Nanobody substitutions against a Corynebacterium cystitidis response regulator

Target response regulator: MPIRVASVDDHSVTSVGIRTLLEDPSESVLVAAHSTVPDLLNDHQIGPIDVVLLDLRLNDGSDPYVNVQSLMEAGLKVVIYSSLESPYLLRRVLRSGVNGVLRKTVSAQVLREAILCAHAGHVYASAE

Starting nanobody: QVKLEESGGGLVQAGGSLRLSCAASGRTFSEYEFGWFRQTPGKERELVAAIDTRGRILHYADSVKGRFTISRDNAKSTVYLQMNSLKPEDTAVYYCAAWRKLSVDVYWGPGTQVTVSS

Predicted structure:
């Protein structure tokens, strides 16, 4: 069974980028893209989600820490997938227990490894 | 559903220019965002430029900023990539892609070869 991935990001081009990096649907597949965490959690049409790629700064004014907690409370594995490198925000989010932190510039291999690791319930660490 | 067909590729000397066109057929061109991707053998597809439904720029890759310009013409149902100051490292197959905002579905053209000789 492929790992079912969703993205939460208010830039729709992000989901296109993720799809190009996850071209092997037998391993993992992007099944949903939403611009807010509540929209993802209220989407009853998509079926189960294993891993969420979450942008730290969403245009809905939401608190990134609260967003992570909401997803984790729903039983989802969370990997941060963001362009921003705010030390204060990263420190707060890392204390939340996310399964990884990735920049959007990472290679397809790194993205796939982080998803696999997160799905297994571990925290991904990478040199990238 | 949209069908995409790229044109304008070819061989050009370094420092030259090309304009790629992506003709979209089907309904609802104005509902799509578009992007240009490129791929060299053995490498992943790279997002080069993207444009939203209103013609605002979503993205330029750092390697092409100041040299490439994406634009769209809704009346002609066509997306363009103006490529100036071309370098040998711009050699790739260029693909046009279309998507609706927040959709996981992406439509691709067959690609057009751009070759930049030194």
């Amino acid at each position: 069974m492929p790992i079912r991935v969703a993205s939460v990001d208010d830039h729709s081009v992000t989901s296109v980028g993720i799809r190009t990096l996850l071209e092997d649907p037998s391993e993992s597949v992007l099944v949903a893209a939403h611009s807010t965490v509540p929209d993802l959690l209220n989407d009853h049409q998509i079926g189960p989600i294993d891993v969420v790629l979450l942008d730290l700064r969403l245009n809905d004014g939401s608190d990134p820490y609260v967003n992570v907690q909401s997803l984790m409370e729903a039983g989802l594995k969370v990997v941060i997938y963001s362009s921003l490198e705010s030390p204060y925000l990263l420190r707060r989010v890392l204390r939340s227990g996310v399964n990884g932190v990735l920049r959007k510039t990472v290679s397809a291999q790194v993205l796939r490894e982080a998803i696999l690791c997160a799905h297994a319930g571990h925290v991904y660490a990478s040199a990238e | 559903q949209v069908k995409l067909e790229e044109s304008g590729g070819g061989l050009v000397q370094a420092g030259g220019s090309l304009r790629l066109s992506c003709a979209a057929s089907g309904r609802t061109f104005s509902e799509y965002e578009f992007g240009w991707f490129r791929q060299t053998p053995g490498k992943e597809r790279e997002l080069v430029a993207a444009i939203d439904t209103r013609g605002r720029i979503l993205h330029y890759a750092d390697s092409v900023k100041g040299r490439f310009t994406i634009s769209r013409d809704n009346a002609k149902s066509t997306v363009y990539l103006q490529m100036n100051s071309l370098k040998p490292e711009d050699t790739a197959v260029y693909y046009c892609a279309a998507w609706r905002k927040l959709s996981v579905d992406v439509y691709w053209g067959p690609g057009t070869q751009v070759t930049v000789s030194s």

The site combines a helical surface, including target S12, V13, V16, R19 and T20, with a neighboring stretch from target L30 to S35. The binder's framework residues F37, L47 and W108 rest on the helical surface, while its CDR3 loop reaches both parts. Numbering is sequential along each chain rather than by an antibody scheme. All structures and outcomes here are computed, so every statement about binding is a prediction, not a measurement.

1. Binder R54 in CDR2 has no steady target contact, and S103 in CDR3 grazes target S15. What does R54E+S103G do? It brings a predicted gain and becomes the incumbent, the best design so far and the base for further substitutions. E54 and G103 add no contacts themselves. Elsewhere, binder L58 now meets target V13 and binder V106 meets target R19, while binder W99, K101 and L102 ease away from target V13, S12 and S35, respectively. The interface may have resettled, but neither substitution can be credited alone.

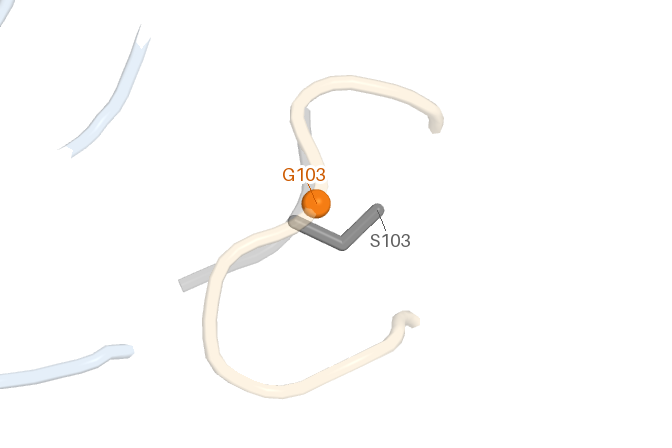
Binder S103G, with no target residue near enough to draw; close-ups show old side chains in gray, new ones in orange and target residues in blue. Dashes in these pictures mark polar contacts in a single prediction; the discussion ignores those that don't recur across predictions.

2. Binder L58 in CDR2 lies against target V13, and W99 in CDR3 against target V16. How does L58F+W99E fare? The pair is predicted to be severely damaging, and no reliable binding arrangement emerges. Losing the large tryptophan ring beside a valine could be responsible, as could the bulkier residue at 58.

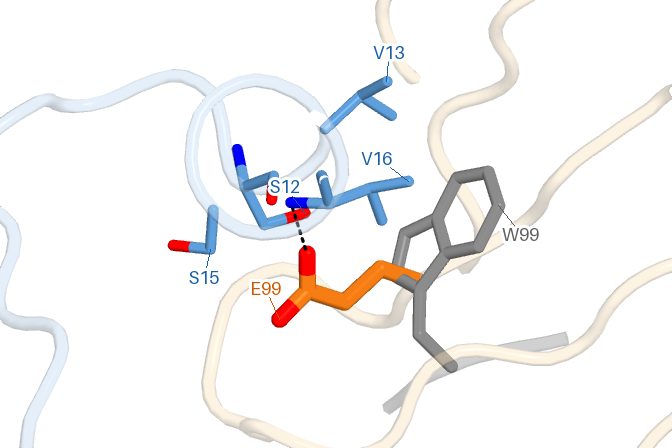
Binder W99E with target S12, V13, S15 and V16.

3. In CDR3, binder K101 brushes target S12, and binder L102 brushes target A33 and S35. Does K101H+L102I matter? It is predicted to be tolerated, with essentially no change, so the incumbent stays. Both new residues keep the same light contacts, and binder W99 gains a hydrogen bond to target S12 without evident net benefit.

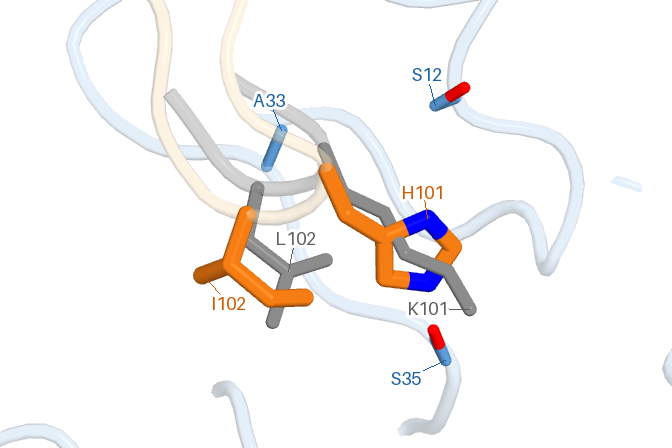
Binder K101H+L102I with target S12, A33 and S35.

4. Binder G103 grazes target S15, while V106, also in CDR3, sits against target V16 and R19. What follows from G103S+V106I? This pair is predicted to be advantageous and is carried forward. The contact partners stay the same. Isoleucine's extra carbon may fill the space between the valine and the arginine's hydrocarbon stem more fully, although the restored serine could also contribute.

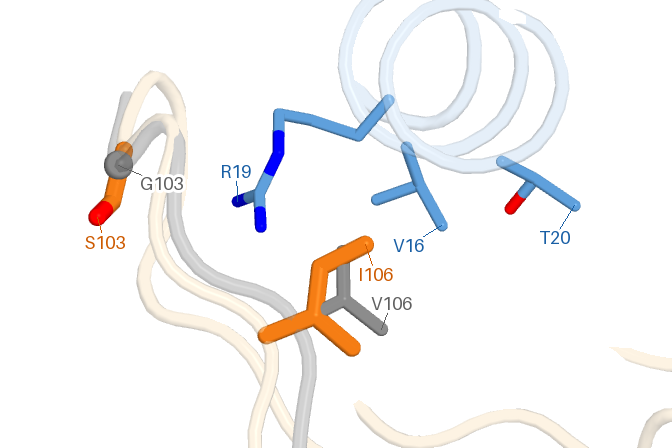
Binder G103S+V106I with target V16, R19 and T20.

5. Binder V104 in CDR3 nestles against target L30 and A32, and its backbone hydrogen-bonds to target R19. What happens with V104F? A large predicted loss follows, and the binder cannot be placed with confidence. The space that holds valine is probably too tight for a phenyl ring.

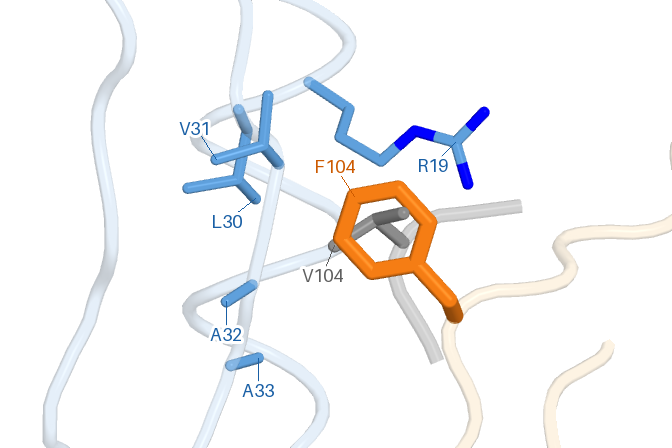
Binder V104F with target R19 and L30 through A33.

6. Binder E33 in CDR1 hydrogen-bonds to target S12, and D105 in CDR3 lightly touches target R19. What is the effect of E33Q+D105S? It is predicted to be very harmful, leaving no dependable model of the complex. Removing both carboxylates might weaken the bond to serine, the attraction to arginine, or both.

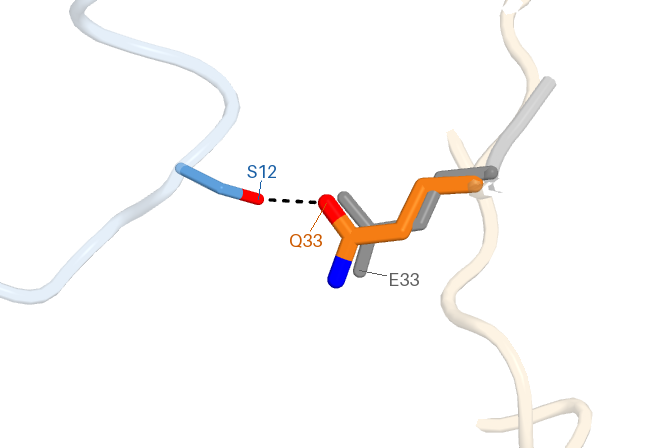
Binder E33Q with target S12.

7. What about D105M alone, which replaces the binder aspartate at the edge of target R19? The result is a predicted loss, though milder than in the previous round. M105 has no steady target contact. Aspartate may offer an electrostatic attraction to the arginine that needs little direct contact.

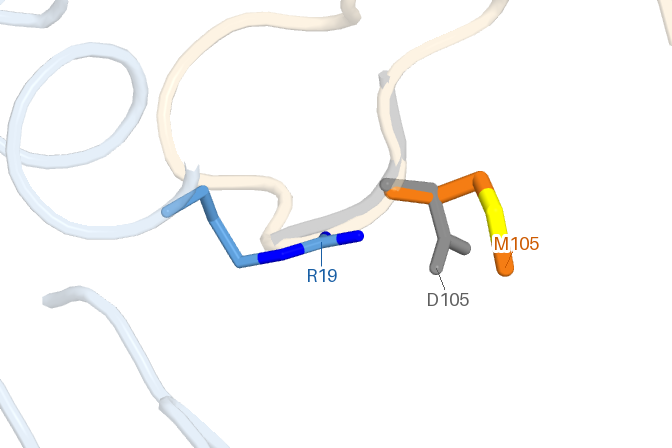
Binder D105M with target R19.

8. Binder D105 skims target R19, and binder I106 rests on target V16 and R19. How does D105Q+I106R compare with the incumbent? It is predicted to be highly damaging, and its contacts cannot be reliably assigned. A likely reason is that it removes a negative charge and adds a positive one near target R19, while giving up hydrophobic packing.

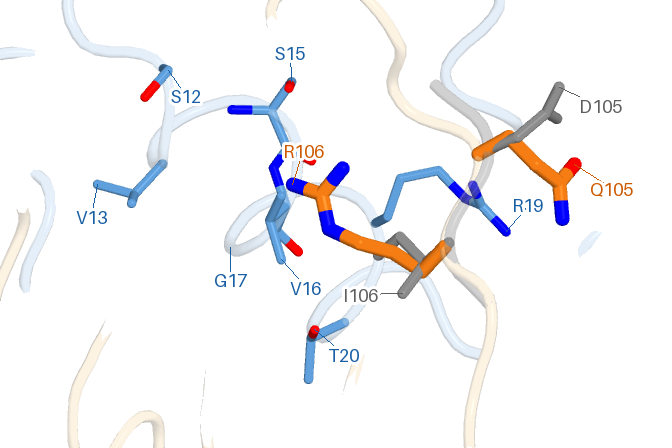
Binder D105Q+I106R, overlaid on the earlier design's pose, with target residues including V16, R19 and T20.

9. Binder W99 covers target V16. What does W99E do with binder L58 left in place? By itself it produces a large predicted loss, with no convincing bound arrangement. A short, charged side chain presumably cannot replace tryptophan's broad nonpolar face. This could account for round 2, though it does not clear L58F.

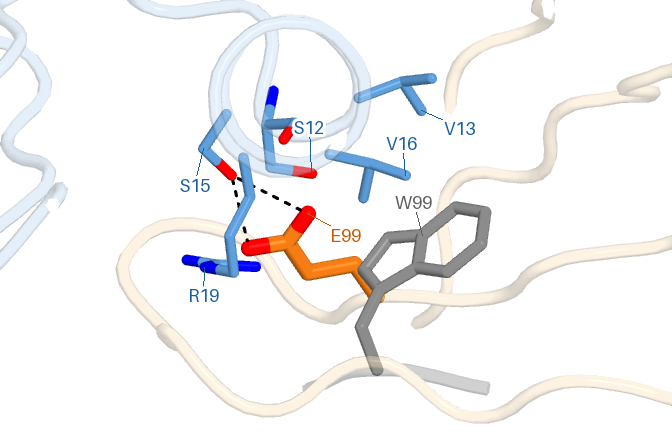
Binder W99E with target S12, V13, S15, V16 and R19.

10. How does W99V fare, exchanging the binder's ring on target V16 for a small hydrophobic side chain? It too is predicted to be severely harmful, and the binder's placement is uncertain. Nonpolar character alone seems insufficient, which points to size or shape.

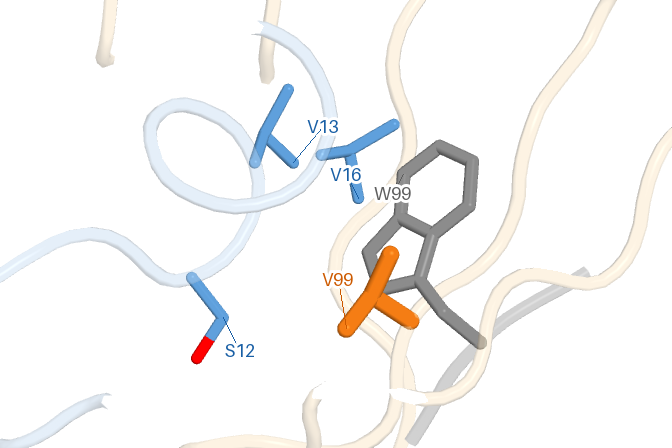
Binder W99V with target S12, V13 and V16.

11. Binder A50 in CDR2 just reaches target V13, while binder V104 contacts target L30, A32 and, through its backbone, R19. What comes of A50L+V104W? The predicted loss is large, and no trustworthy complex results. Crowding at 104 would agree with round 5, but the effect of A50L cannot be separated out.

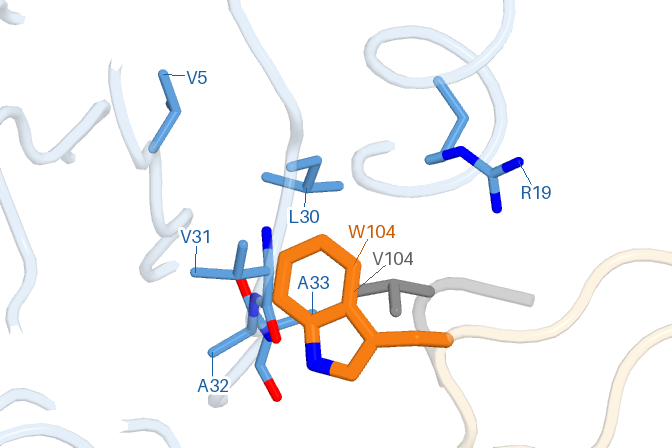
Binder V104W, overlaid on the earlier design's pose, with target V5, R19 and L30 through A33.

12. In the incumbent, binder L102 lies against target H34 and S35. What does L102E change? It is predicted to be helpful, and this variant becomes the incumbent. E102 still rests on target H34 and adds hydrogen bonds to the backbone and side chain of target S35. These bonds plausibly outweigh the cost of approaching the like charge of target D39.

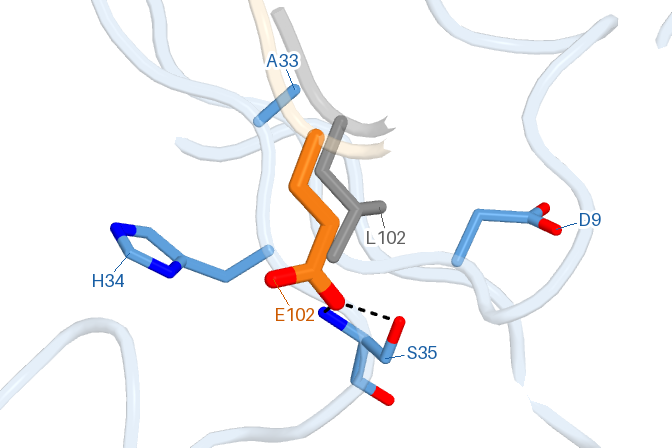
Binder L102E with target D9, A33, H34 and S35.

13. Binder E33 hydrogen-bonds to target S12, and binder L58 leans on target V13. Where does E33S+L58Y lead? It leads to a large predicted loss. S33 only grazes target S12, and Y58 rests on target H11 instead of V13. Binder W99 gains a hydrogen bond to target S12 and contact with V13, but binder F37 loses its packing against target T20. The new contacts apparently fail to replace the old, and either substitution could be responsible.

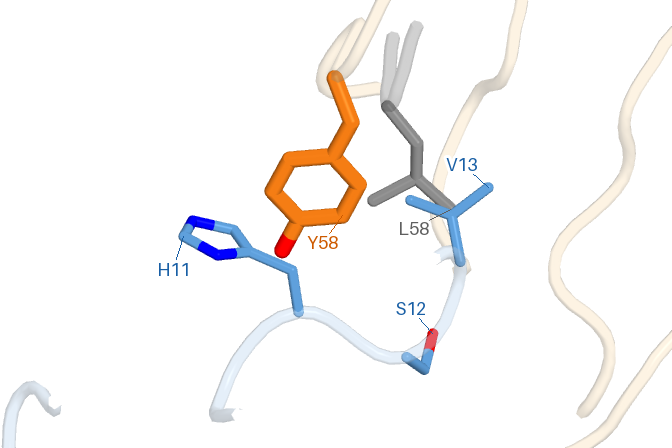
Binder L58Y with target H11, S12 and V13.

14. Binder V104 now sits against target L30, V31 and A32. What is expected of V104Y? It is predicted to be very damaging, with no reliable placement on the target. Tyrosine fares like phenylalanine despite its hydroxyl, suggesting that ring bulk is the problem.

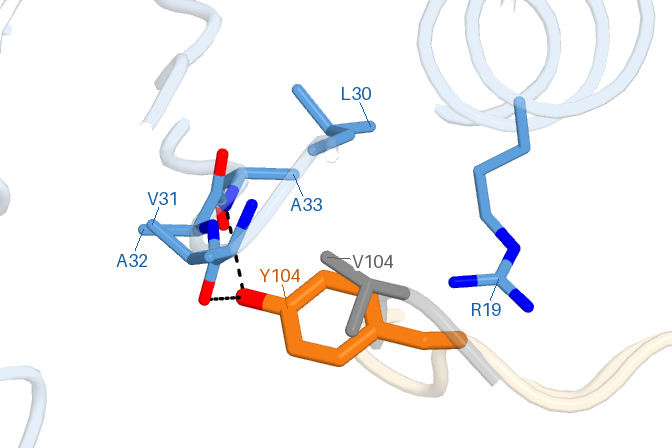
Binder V104Y with target R19 and L30 through A33.

15. Binder L58 packs against target V13. What does L58F do on its own? A large predicted loss results, and the bound geometry is unresolved. Leucine's branched shape may fit beside this valine where a larger, flat ring cannot, consistent with the tyrosine variant in round 13.

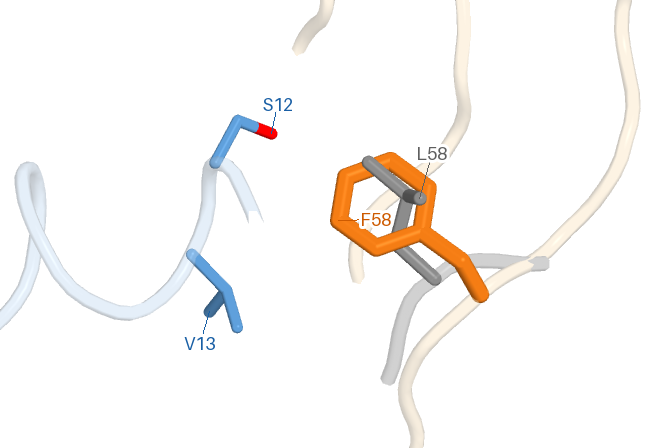
Binder L58F with target S12 and V13.

16. Binder W99 rests on target V16, while binder E102 touches target H34 and bonds to S35, near D39. How does W99Q+E102L turn out? The combination is predicted to be strongly harmful and yields no dependable complex. It undoes the substitution from round 12 and removes the tryptophan ring, so both changes probably contribute.

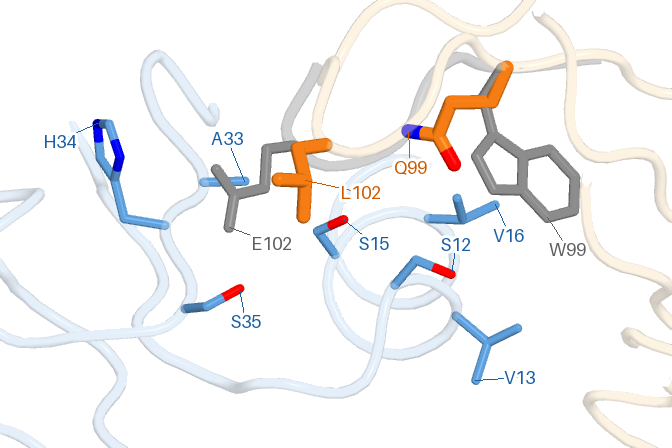
Binder W99Q+E102L, overlaid on the earlier design's pose, with target residues including V16, H34 and S35.

17. What happens when W99L swaps the binder tryptophan on target V16 for a nonpolar side chain longer than valine? The predicted loss is again large, and the binder has no well-defined position. Taken with the other replacements at 99, this suggests a need for tryptophan's broad aromatic surface.

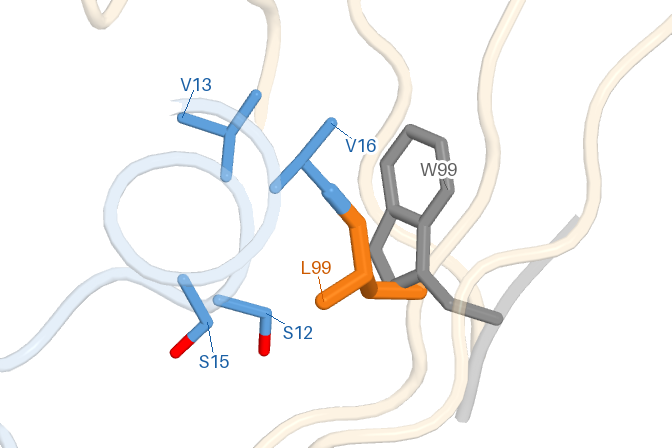
Binder W99L with target S12, V13, S15 and V16.

The best design overall is the incumbent from round 12. It carries R54E+L102E+V106I, with position 103 back at its original serine. Its predicted gain over the start is large, and its interface is modeled with moderate confidence.

Final nanobody: QVKLEESGGGLVQAGGSLRLSCAASGRTFSEYEFGWFRQTPGKERELVAAIDTEGRILHYADSVKGRFTISRDNAKSTVYLQMNSLKPEDTAVYYCAAWRKESVDIYWGPGTQVTVSS

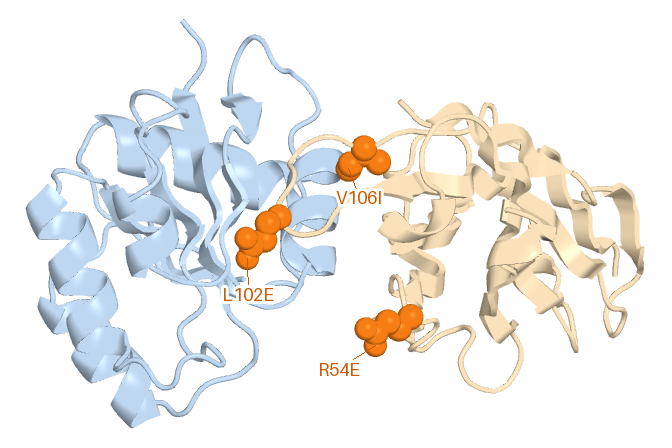
The final complex, with the target in pale blue, the binder in pale orange and side chains that differ from the start as orange spheres.

Against this target, the predictions favor closely fitted hydrophobic contacts: binder tryptophan at 99 on target V16, leucine at 58 on target V13, and a compact valine at 104 against target L30 through A32. Isoleucine at binder 106 suits target V16 and R19, although it arrives in a paired substitution, as does the noncontacting E54. Binder F37, L47 and W108 complete the packing on the helical surface, and binder E44 bonds to the backbone of target A108 despite lying near target E23, but these framework positions are untested.

Around that core, the predictions favor acidic binder residues: glutamate at 102 bonding to target S35, aspartate at 105 near target R19, and probably glutamate at 33 bonding to target S12. They argue against smaller side chains at 99, aromatic rings at 58 or 104, removing the acid at 105 and, on paired evidence only, replacing E33 or putting a positive charge at 106.